A protein surface made of aromatic and aliphatic side chains on strands, bordered by loops carrying charges, poses a double chemical problem. A binder has to cover the greasy parts closely while giving any polar group it buries something in exchange for water. Our site was of this kind, on the cyanophage baseplate Pam3 plug gp18 domain-containing protein from Acinetobacter.

The target sequence, possibly one domain of that protein, was: MAIFELPLQTGSQEFYTTLNGKTYKLRLIWRDPIGWFLDIHDVADLPLANGIAVVTGVNLIKQYQHLIKGELWVYTDGLENPDYKSVGSTLKLYWVDP

We began with this 91-residue minibinder: SDNETQDEVEAALEKATAKQMKIKSRKMARLFERLAKKKDKKGLKRHLKFLKKLEKKFGKEVEETGTEDAENALFQVKMVKSMTEEALAAQ

Structure prediction before any mutation:
């Protein structure tokens, strides 16, 4: 079983990553002043999950287990709510293989 | 950051509930940081063994309850365990 960090840049971003042998497109969007949101599409750009709130303490994709095999977790070094500057700095995104 | 010994950290975490791990998980991360900074190989091996014990405990709790707190506790343990494994491999 593997767990690893998905490196993030600052600001809203979109990148491809391979997780549990499948490639996904992840899109991280700041929706001012509400917060950070995550979309997950497959390589054919079919939406698998849209509008996932980026928050700590939960598996972000728990409700998507039939589409995405694995877990996504947010870690911060504290009790801070994520804000615009957290991404690319204090906010870490972790993948956990099934 | 604190002067908690490895014995004290283990005692606190062994009795911690999944809910308490929301806060107490920092103890195992901070201990890892101290051991890694000192390059304390014996301490890191002991820490890894303890983290595997916690992983088994919270893994079982996830299987039995499926609660959000148990899942978060298990994730926190897996994260520090992975860091500890990487530090030991780097020697």
């Amino acid at each position: 079983m593997a767990i690893f960090e998905l490196p993030l840049q600052t600001g809203s971003q979109e990148f491809y990553t391979t997780l549990n042998g499948k490639t996904y497109k992840l899109r991280l969007i700041w929706r001012d002043p509400i917060g950070w949101f995550l979309d997950i599409h497959d390589v054919a750009d079919l939406p698998l999950a849209n509008g996932i709130a980026v928050v700590t303490g939960v598996n972000l994709i728990k409700q998507y287990q039939h589409l995405i095999k694995g877990e996504l977790w947010v870690y911060t070094d504290g009790l801070e709510n994520p804000d615009y500057k957290s991404v690319g700095s204090t906010l870490k995104l972790y993948w956990v293989d099934p | 950051s604190d002067n908690e010994t490895q014995d004290e950290v283990e005692a606190a975490l062994e009795k911690a509930t999944a809910k308490q791990m929301k806060i107490k998980s920092r103890k195992m991360a901070r201990l890892f940081e101290r051991l890694a900074k000192k390059k304390d190989k014996k301490g890191l091996k002991r820490h890894l063994k303890f983290l595997k014990k916690l992983e088994k405990k919270f893994g079982k709790e996830v299987e039995e309850t499926g609660t959000e707190d148990a899942e978060n506790a298990l994730f926190q343990v897996k994260m520090v365990k992975s860091m500890t494994e990487e530090a030991l491999a780097a020697q």

Nothing here was measured: the structures were predicted, and every binding outcome was inferred from them.

The starting binder worked mainly through helix 4. Its Glu68 lay against the target's Val58, its Glu71 met Lys62 and Trp73, and its Asn72 touched Gly57 and Trp73. Further along, its Phe75 covered the target's Ile3, Trp73, Tyr94 and Val96, and its Met79 rested on Tyr75 and Tyr94. From helix 2, Ile23 reached the target's Leu79. In each round, a script made one substitution in the best binder so far, which I'll call the reference.

## Round 1

Following the change of glutamate 71 to isoleucine, the binder was predicted to bind far more weakly. The glutamate had formed a salt bridge with the target's Lys62 and leaned on Trp73. Isoleucine cannot pair with a charge, which may explain the loss, but the variant could not be placed reliably on the target. Glutamate stayed.

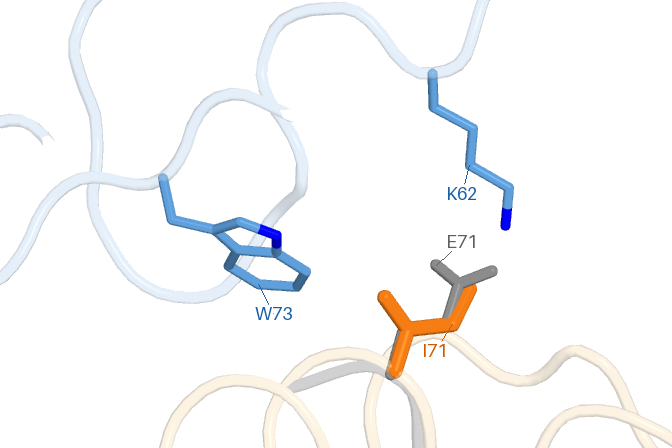
Glutamate 71 to isoleucine, overlaid on the earlier pose, with the old side chain gray, the new one orange, and the target's Lys62 and Trp73 blue. In every panel, a dashed line is a polar contact in that particular model; the discussion ignores those that don't recur across predictions.

## Round 2

With the reference as the baseline, methionine 79 to leucine raised predicted affinity. Both side chains sat against the target's Tyr75 and Tyr94, while the binder's Phe75 gave up its contact with Ile3. Leucine is less flexible, so perhaps it covered the same rings at a smaller cost in freedom. This variant became the reference.

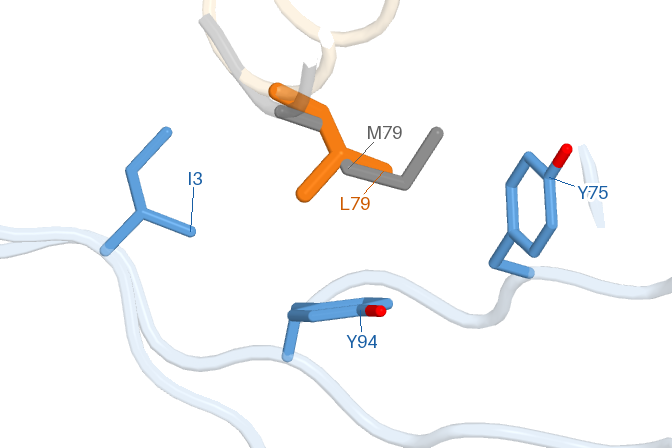
Methionine 79 to leucine, with the target's Ile3, Tyr75 and Tyr94.

## Round 3

Glutamate 71 to glutamine probably impaired binding, judging by the prediction. Glutamine still touched the target's Trp73, but lost both the packing and the salt bridge that glutamate made with Lys62. Since the two side chains are nearly the same shape, this pointed to the charge, and the reference stood.

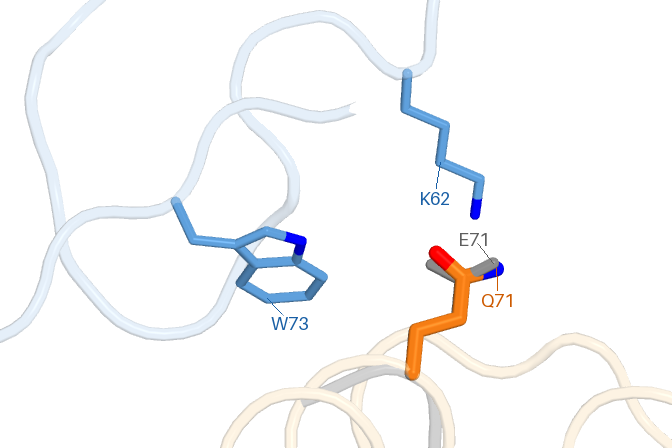
Glutamate 71 to glutamine, beside the target's Lys62 and Trp73.

## Round 4

After lysine 78 was changed to histidine, modelled binding was weaker. This helix 4 lysine had rested on the target's Met1, and histidine touched both Met1 and Ile3. The added contact did not explain the decline, and lysine was retained.

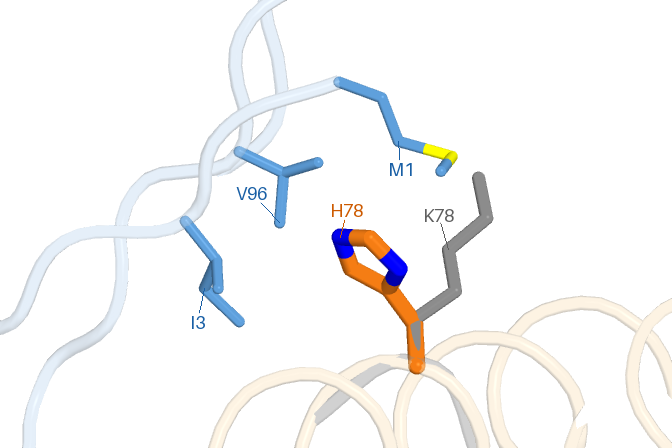
Lysine 78 to histidine, near the target's Met1, Ile3 and Val96.

## Round 5

Against the reference, threonine 67 to aspartate kept computed affinity near baseline. Neither residue made lasting contact with the target from this binder loop, so the new charge presumably faced water. The substitution was not carried forward.

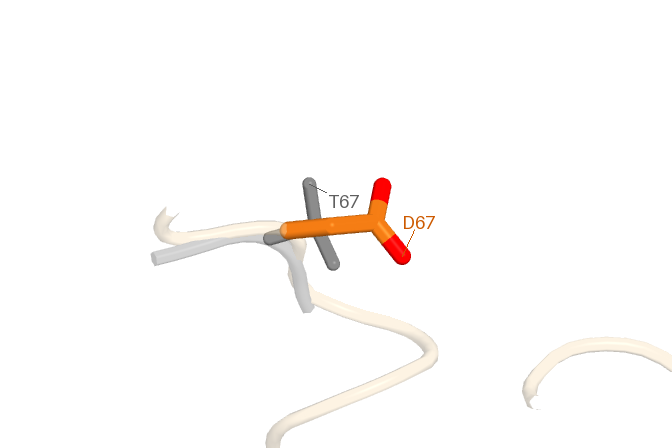
Threonine 67 to aspartate, with no target residue close enough to draw.

## Round 6

Glutamate 71 to glycine was predicted to impair binding severely. Where glutamate had held the target's Lys62 and Trp73, glycine only grazed Gly57 and Trp73, and the binder shifted. Its Glu68 gained a hydrogen bond to the target's Thr56, and its Asn72 one to the backbone of Gly57. But its Asn72, Phe75 and Leu79 came away from Trp73, Val96 and Tyr75, respectively. The glutamate, which stayed, apparently helped seat the whole helix.

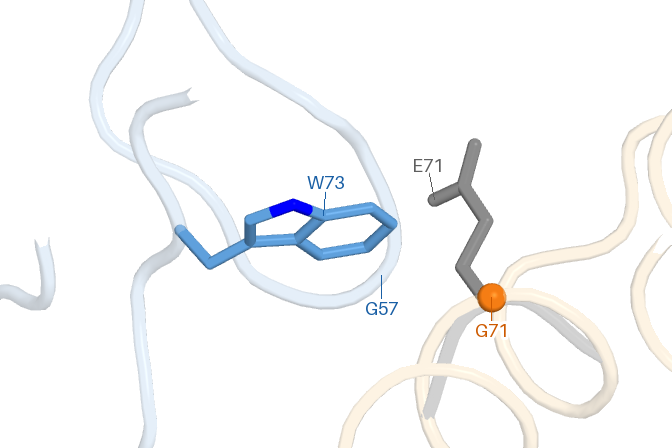
Glutamate 71 to glycine, with the old binder overlaid on the new pose beside the target's Gly57 and Trp73.

## Round 7

Following arginine 30 to lysine, the binder was expected to bind about as strongly as before. From helix 2, arginine had formed a salt bridge with the target's Asp77, whereas lysine found no steady partner. That bridge seemed to contribute little, although arginine remained in the reference.

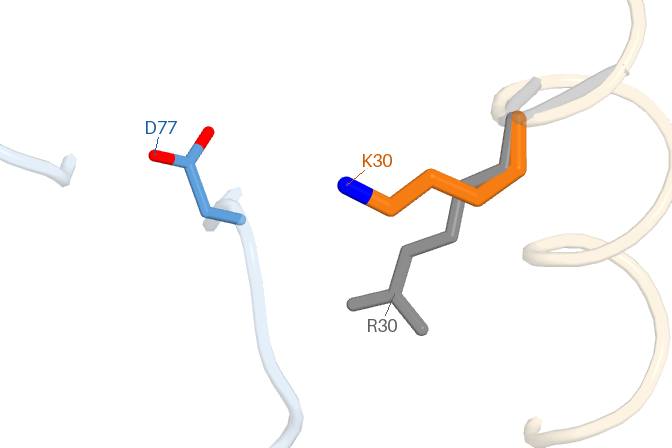
Arginine 30 to lysine, with the target's Asp77.

## Round 8

Relative to the reference, glutamine 76 to methionine sharply lowered predicted affinity. Glutamine, on helix 4, had lain against the target's Tyr75. Methionine hardly reached that ring, and the binder's Glu71 lost contact with Trp73. The greasier side chain may have unsettled the local fit, and it was dropped.

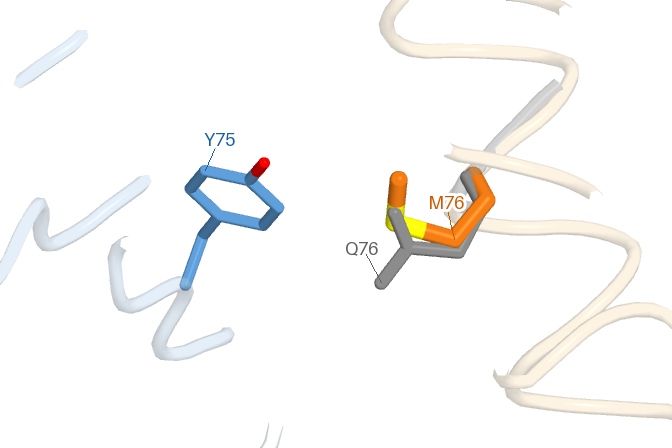
Glutamine 76 to methionine, beside the target's Tyr75.

## Round 9

Alanine 29 to glutamine probably weakened binding, according to the model. Both residues merely brushed the target's Tyr75 from helix 2, but with glutamine present, the binder's Leu79 lost its hold on that ring. Possibly the amide disturbed neighbouring packing while supplying little of its own. Alanine stayed.

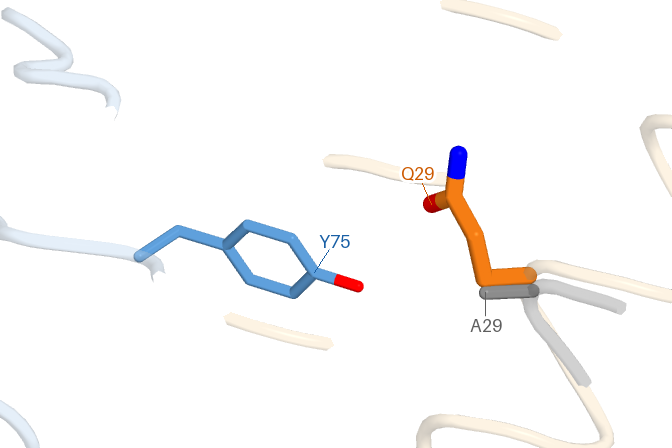
Alanine 29 to glutamine, near the target's Tyr75.

## Round 10

Once asparagine 72 was changed to tryptophan, the binder was predicted to bind more weakly. Tryptophan kept asparagine's contacts with the target's Gly57 and Trp73, yet the binder's Leu79 parted from Tyr75. The bulky ring may have propped the helix away from the surface, and the reference was unchanged.

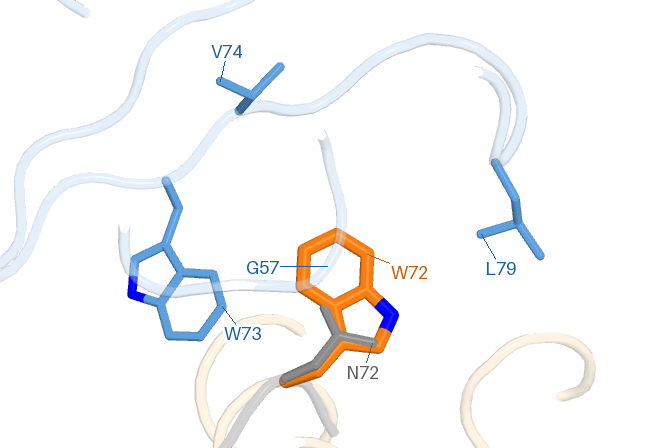
Asparagine 72 to tryptophan, with the target's Gly57, Trp73, Val74 and Leu79.

## Round 11

Taking the reference as the baseline, glutamate 71 to tryptophan greatly lowered computed affinity. Glutamate had paired with the target's Lys62 and packed against both it and Trp73; with tryptophan, no trustworthy arrangement emerged. Lost charge and added bulk were plausible causes, and glutamate was kept.

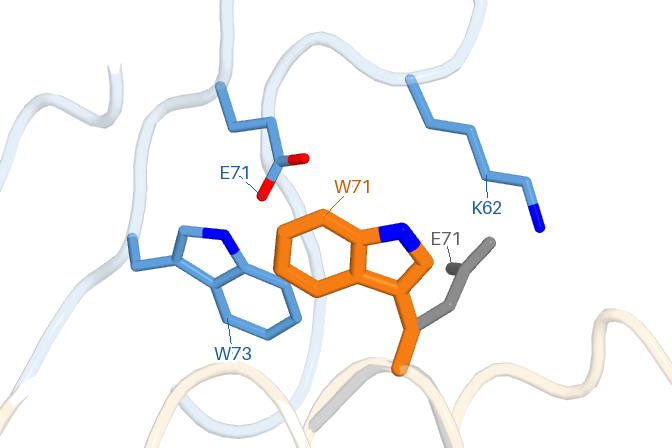
The binder's glutamate 71 to tryptophan, overlaid on the earlier pose, with the target's own Lys62, Glu71 and Trp73.

## Round 12

Arginine 26 to aspartate probably impaired binding, as modelled. Arginine had stretched from helix 2 to the target's Gly78, and the shorter aspartate made no persistent contact. A negative charge might also have been unwelcome near the target loop bearing Asp77. Arginine remained.

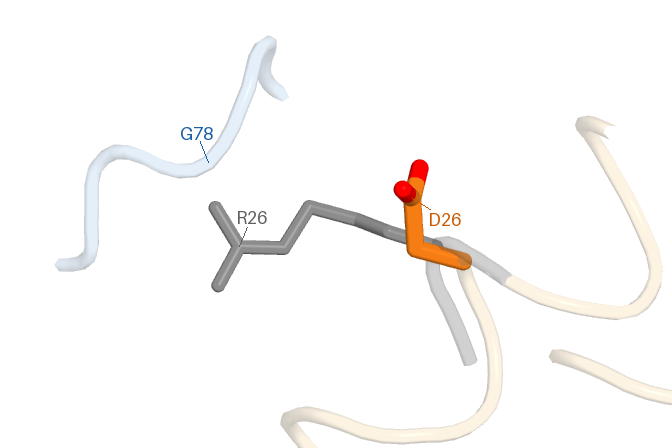
Arginine 26 to aspartate, with the target's Gly78.

## Round 13

Following glutamate 68 to aspartate, the binder was predicted to bind more strongly. Aspartate preserved the contact with the target's Val58 and added a salt bridge to Lys62. The charge was the same, so shortening the side chain by one carbon seemingly placed it better. This variant became the reference.

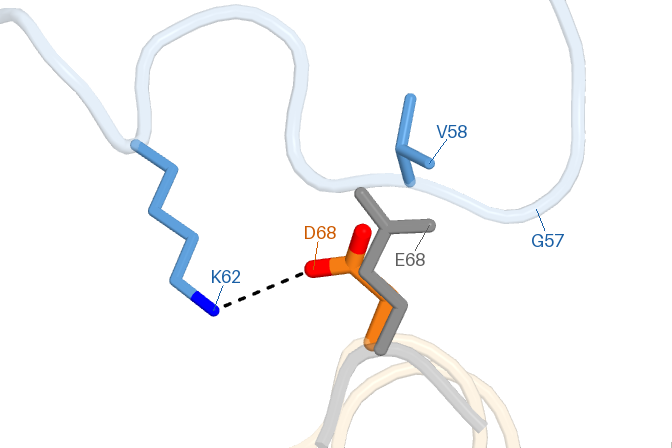
Glutamate 68 to aspartate, beside the target's Gly57, Val58 and Lys62.

## Round 14

Compared with that reference, glutamine 76 to arginine left predicted affinity about level. Arginine lay against the target's Tyr75 as glutamine had. Set beside the methionine result, this suggested that the position accepted polar-tipped side chains that maintained the ring contact. Glutamine was retained.

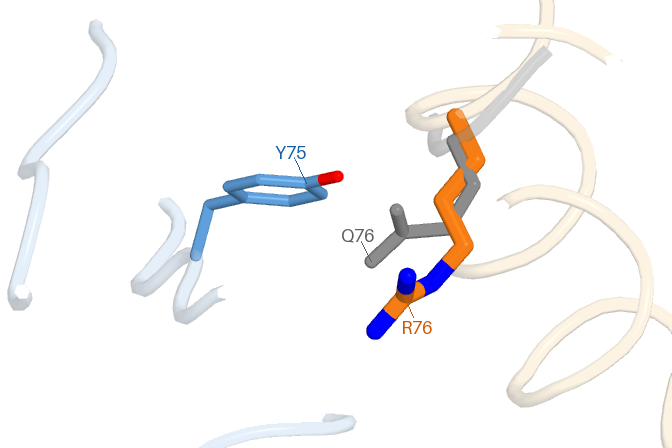
Glutamine 76 to arginine, with the target's Tyr75.

## Round 15

Glutamate 85 to methionine probably made little difference to binding, by the prediction. At this point late in helix 4, neither side chain engaged the target consistently, so the extra hydrophobic surface presumably had nothing to cover. It was not adopted.

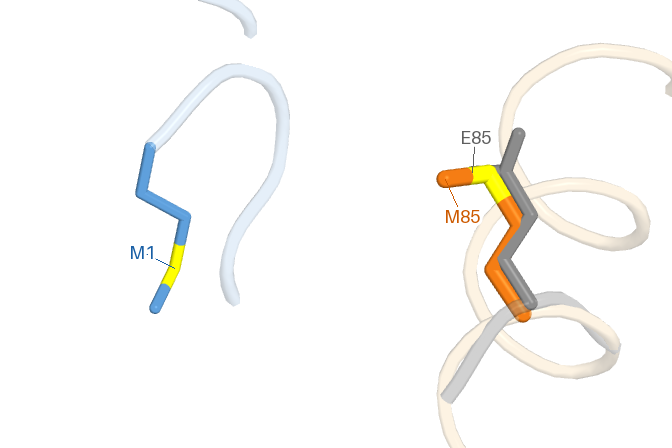
Glutamate 85 to methionine, with the target's Met1.

## Round 16

After the change of alanine 29 to methionine, modelled binding was stronger. Alanine had scarcely reached the target's Tyr75, while methionine settled against it. Glutamine had offered similar length without that result, so the nonpolar character likely mattered too. Methionine joined the reference.

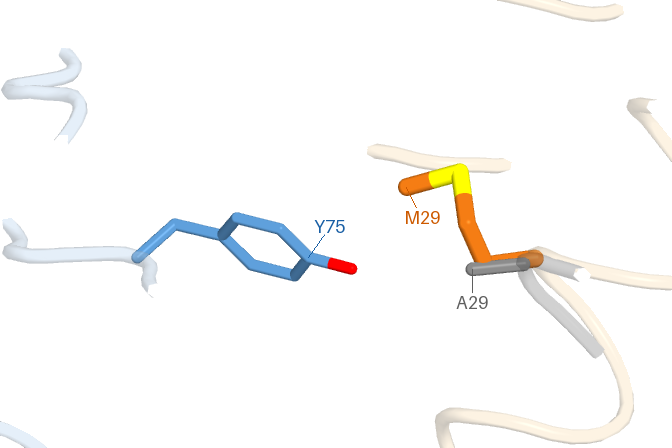
Alanine 29 to methionine, beside the target's Tyr75.

## Round 17

With the reference as the baseline, phenylalanine 75 to tyrosine steeply lowered predicted affinity. The binder's phenylalanine had nestled among the target's Trp73, Tyr94 and Val96, and the variant had no dependable placement. One reading is that this hydrophobic patch offered the added hydroxyl neither room nor a partner. Phenylalanine stayed.

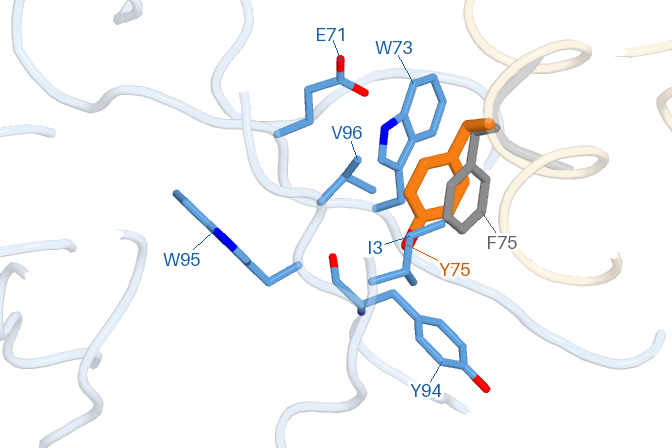
Phenylalanine 75 to tyrosine, overlaid on the earlier pose, with the target's Ile3, Glu71, Trp73, Tyr94, Trp95 and Val96.

## Round 18

Isoleucine 23 to lysine probably left binding much the same, in the model. Both touched the target's Leu79, and lysine's hydrocarbon stem may have stood in for isoleucine while its charge remained in water. The reference kept isoleucine.

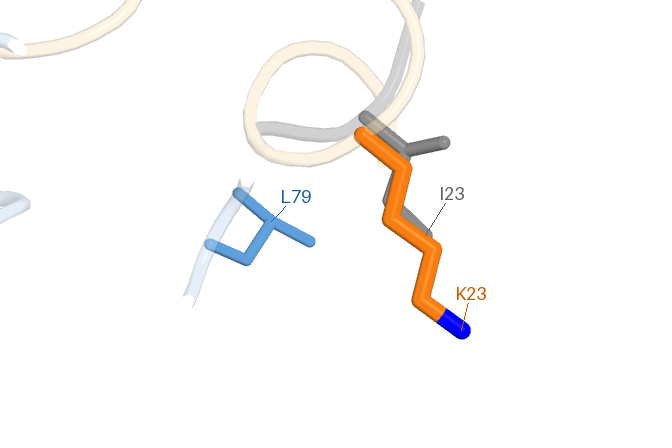
Isoleucine 23 to lysine, with the target's Leu79.

## What the predictions favored

The best design overall came from round 16 and ranked far above the start in predicted binding. It combined methionine 79 to leucine, glutamate 68 to aspartate and alanine 29 to methionine.

Its sequence was: SDNETQDEVEAALEKATAKQMKIKSRKMMRLFERLAKKKDKKGLKRHLKFLKKLEKKFGKEVEETGTDDAENALFQVKLVKSMTEEALAAQ

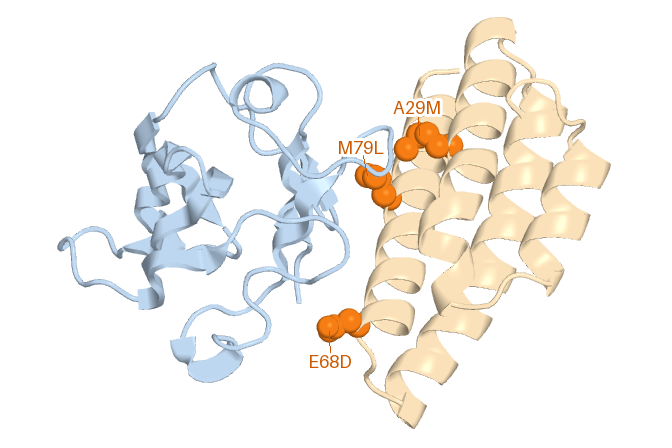
The final complex, with the target pale blue, the binder pale orange, and side chains that differ from the start as orange spheres.

So what did this target want? At its Lys62, the predictions favored well-placed negative charge, from glutamate at binder position 71 and aspartate at 68. The backbone of the binder's Gly66 also hydrogen-bonded to that lysine. Over the strands they favored fitted nonpolar side chains: phenylalanine at binder position 75 against Trp73, Tyr94 and Val96, leucine at 79 against Tyr75 and Tyr94, and methionine at 29 against Tyr75. Around these, the binder fared best with asparagine at 72, glutamine or arginine at 76, lysine at 78 and arginine at 26, while positions 23, 30, 67 and 85 tolerated the substitutions tried.

The predictions argued most strongly against replacing the binder's Glu71, adding a hydroxyl to its Phe75, or putting methionine at 76. They also disfavored tryptophan at 72 and glutamine at 29, both of which cost the binder's Leu79 its contact with the target's Tyr75.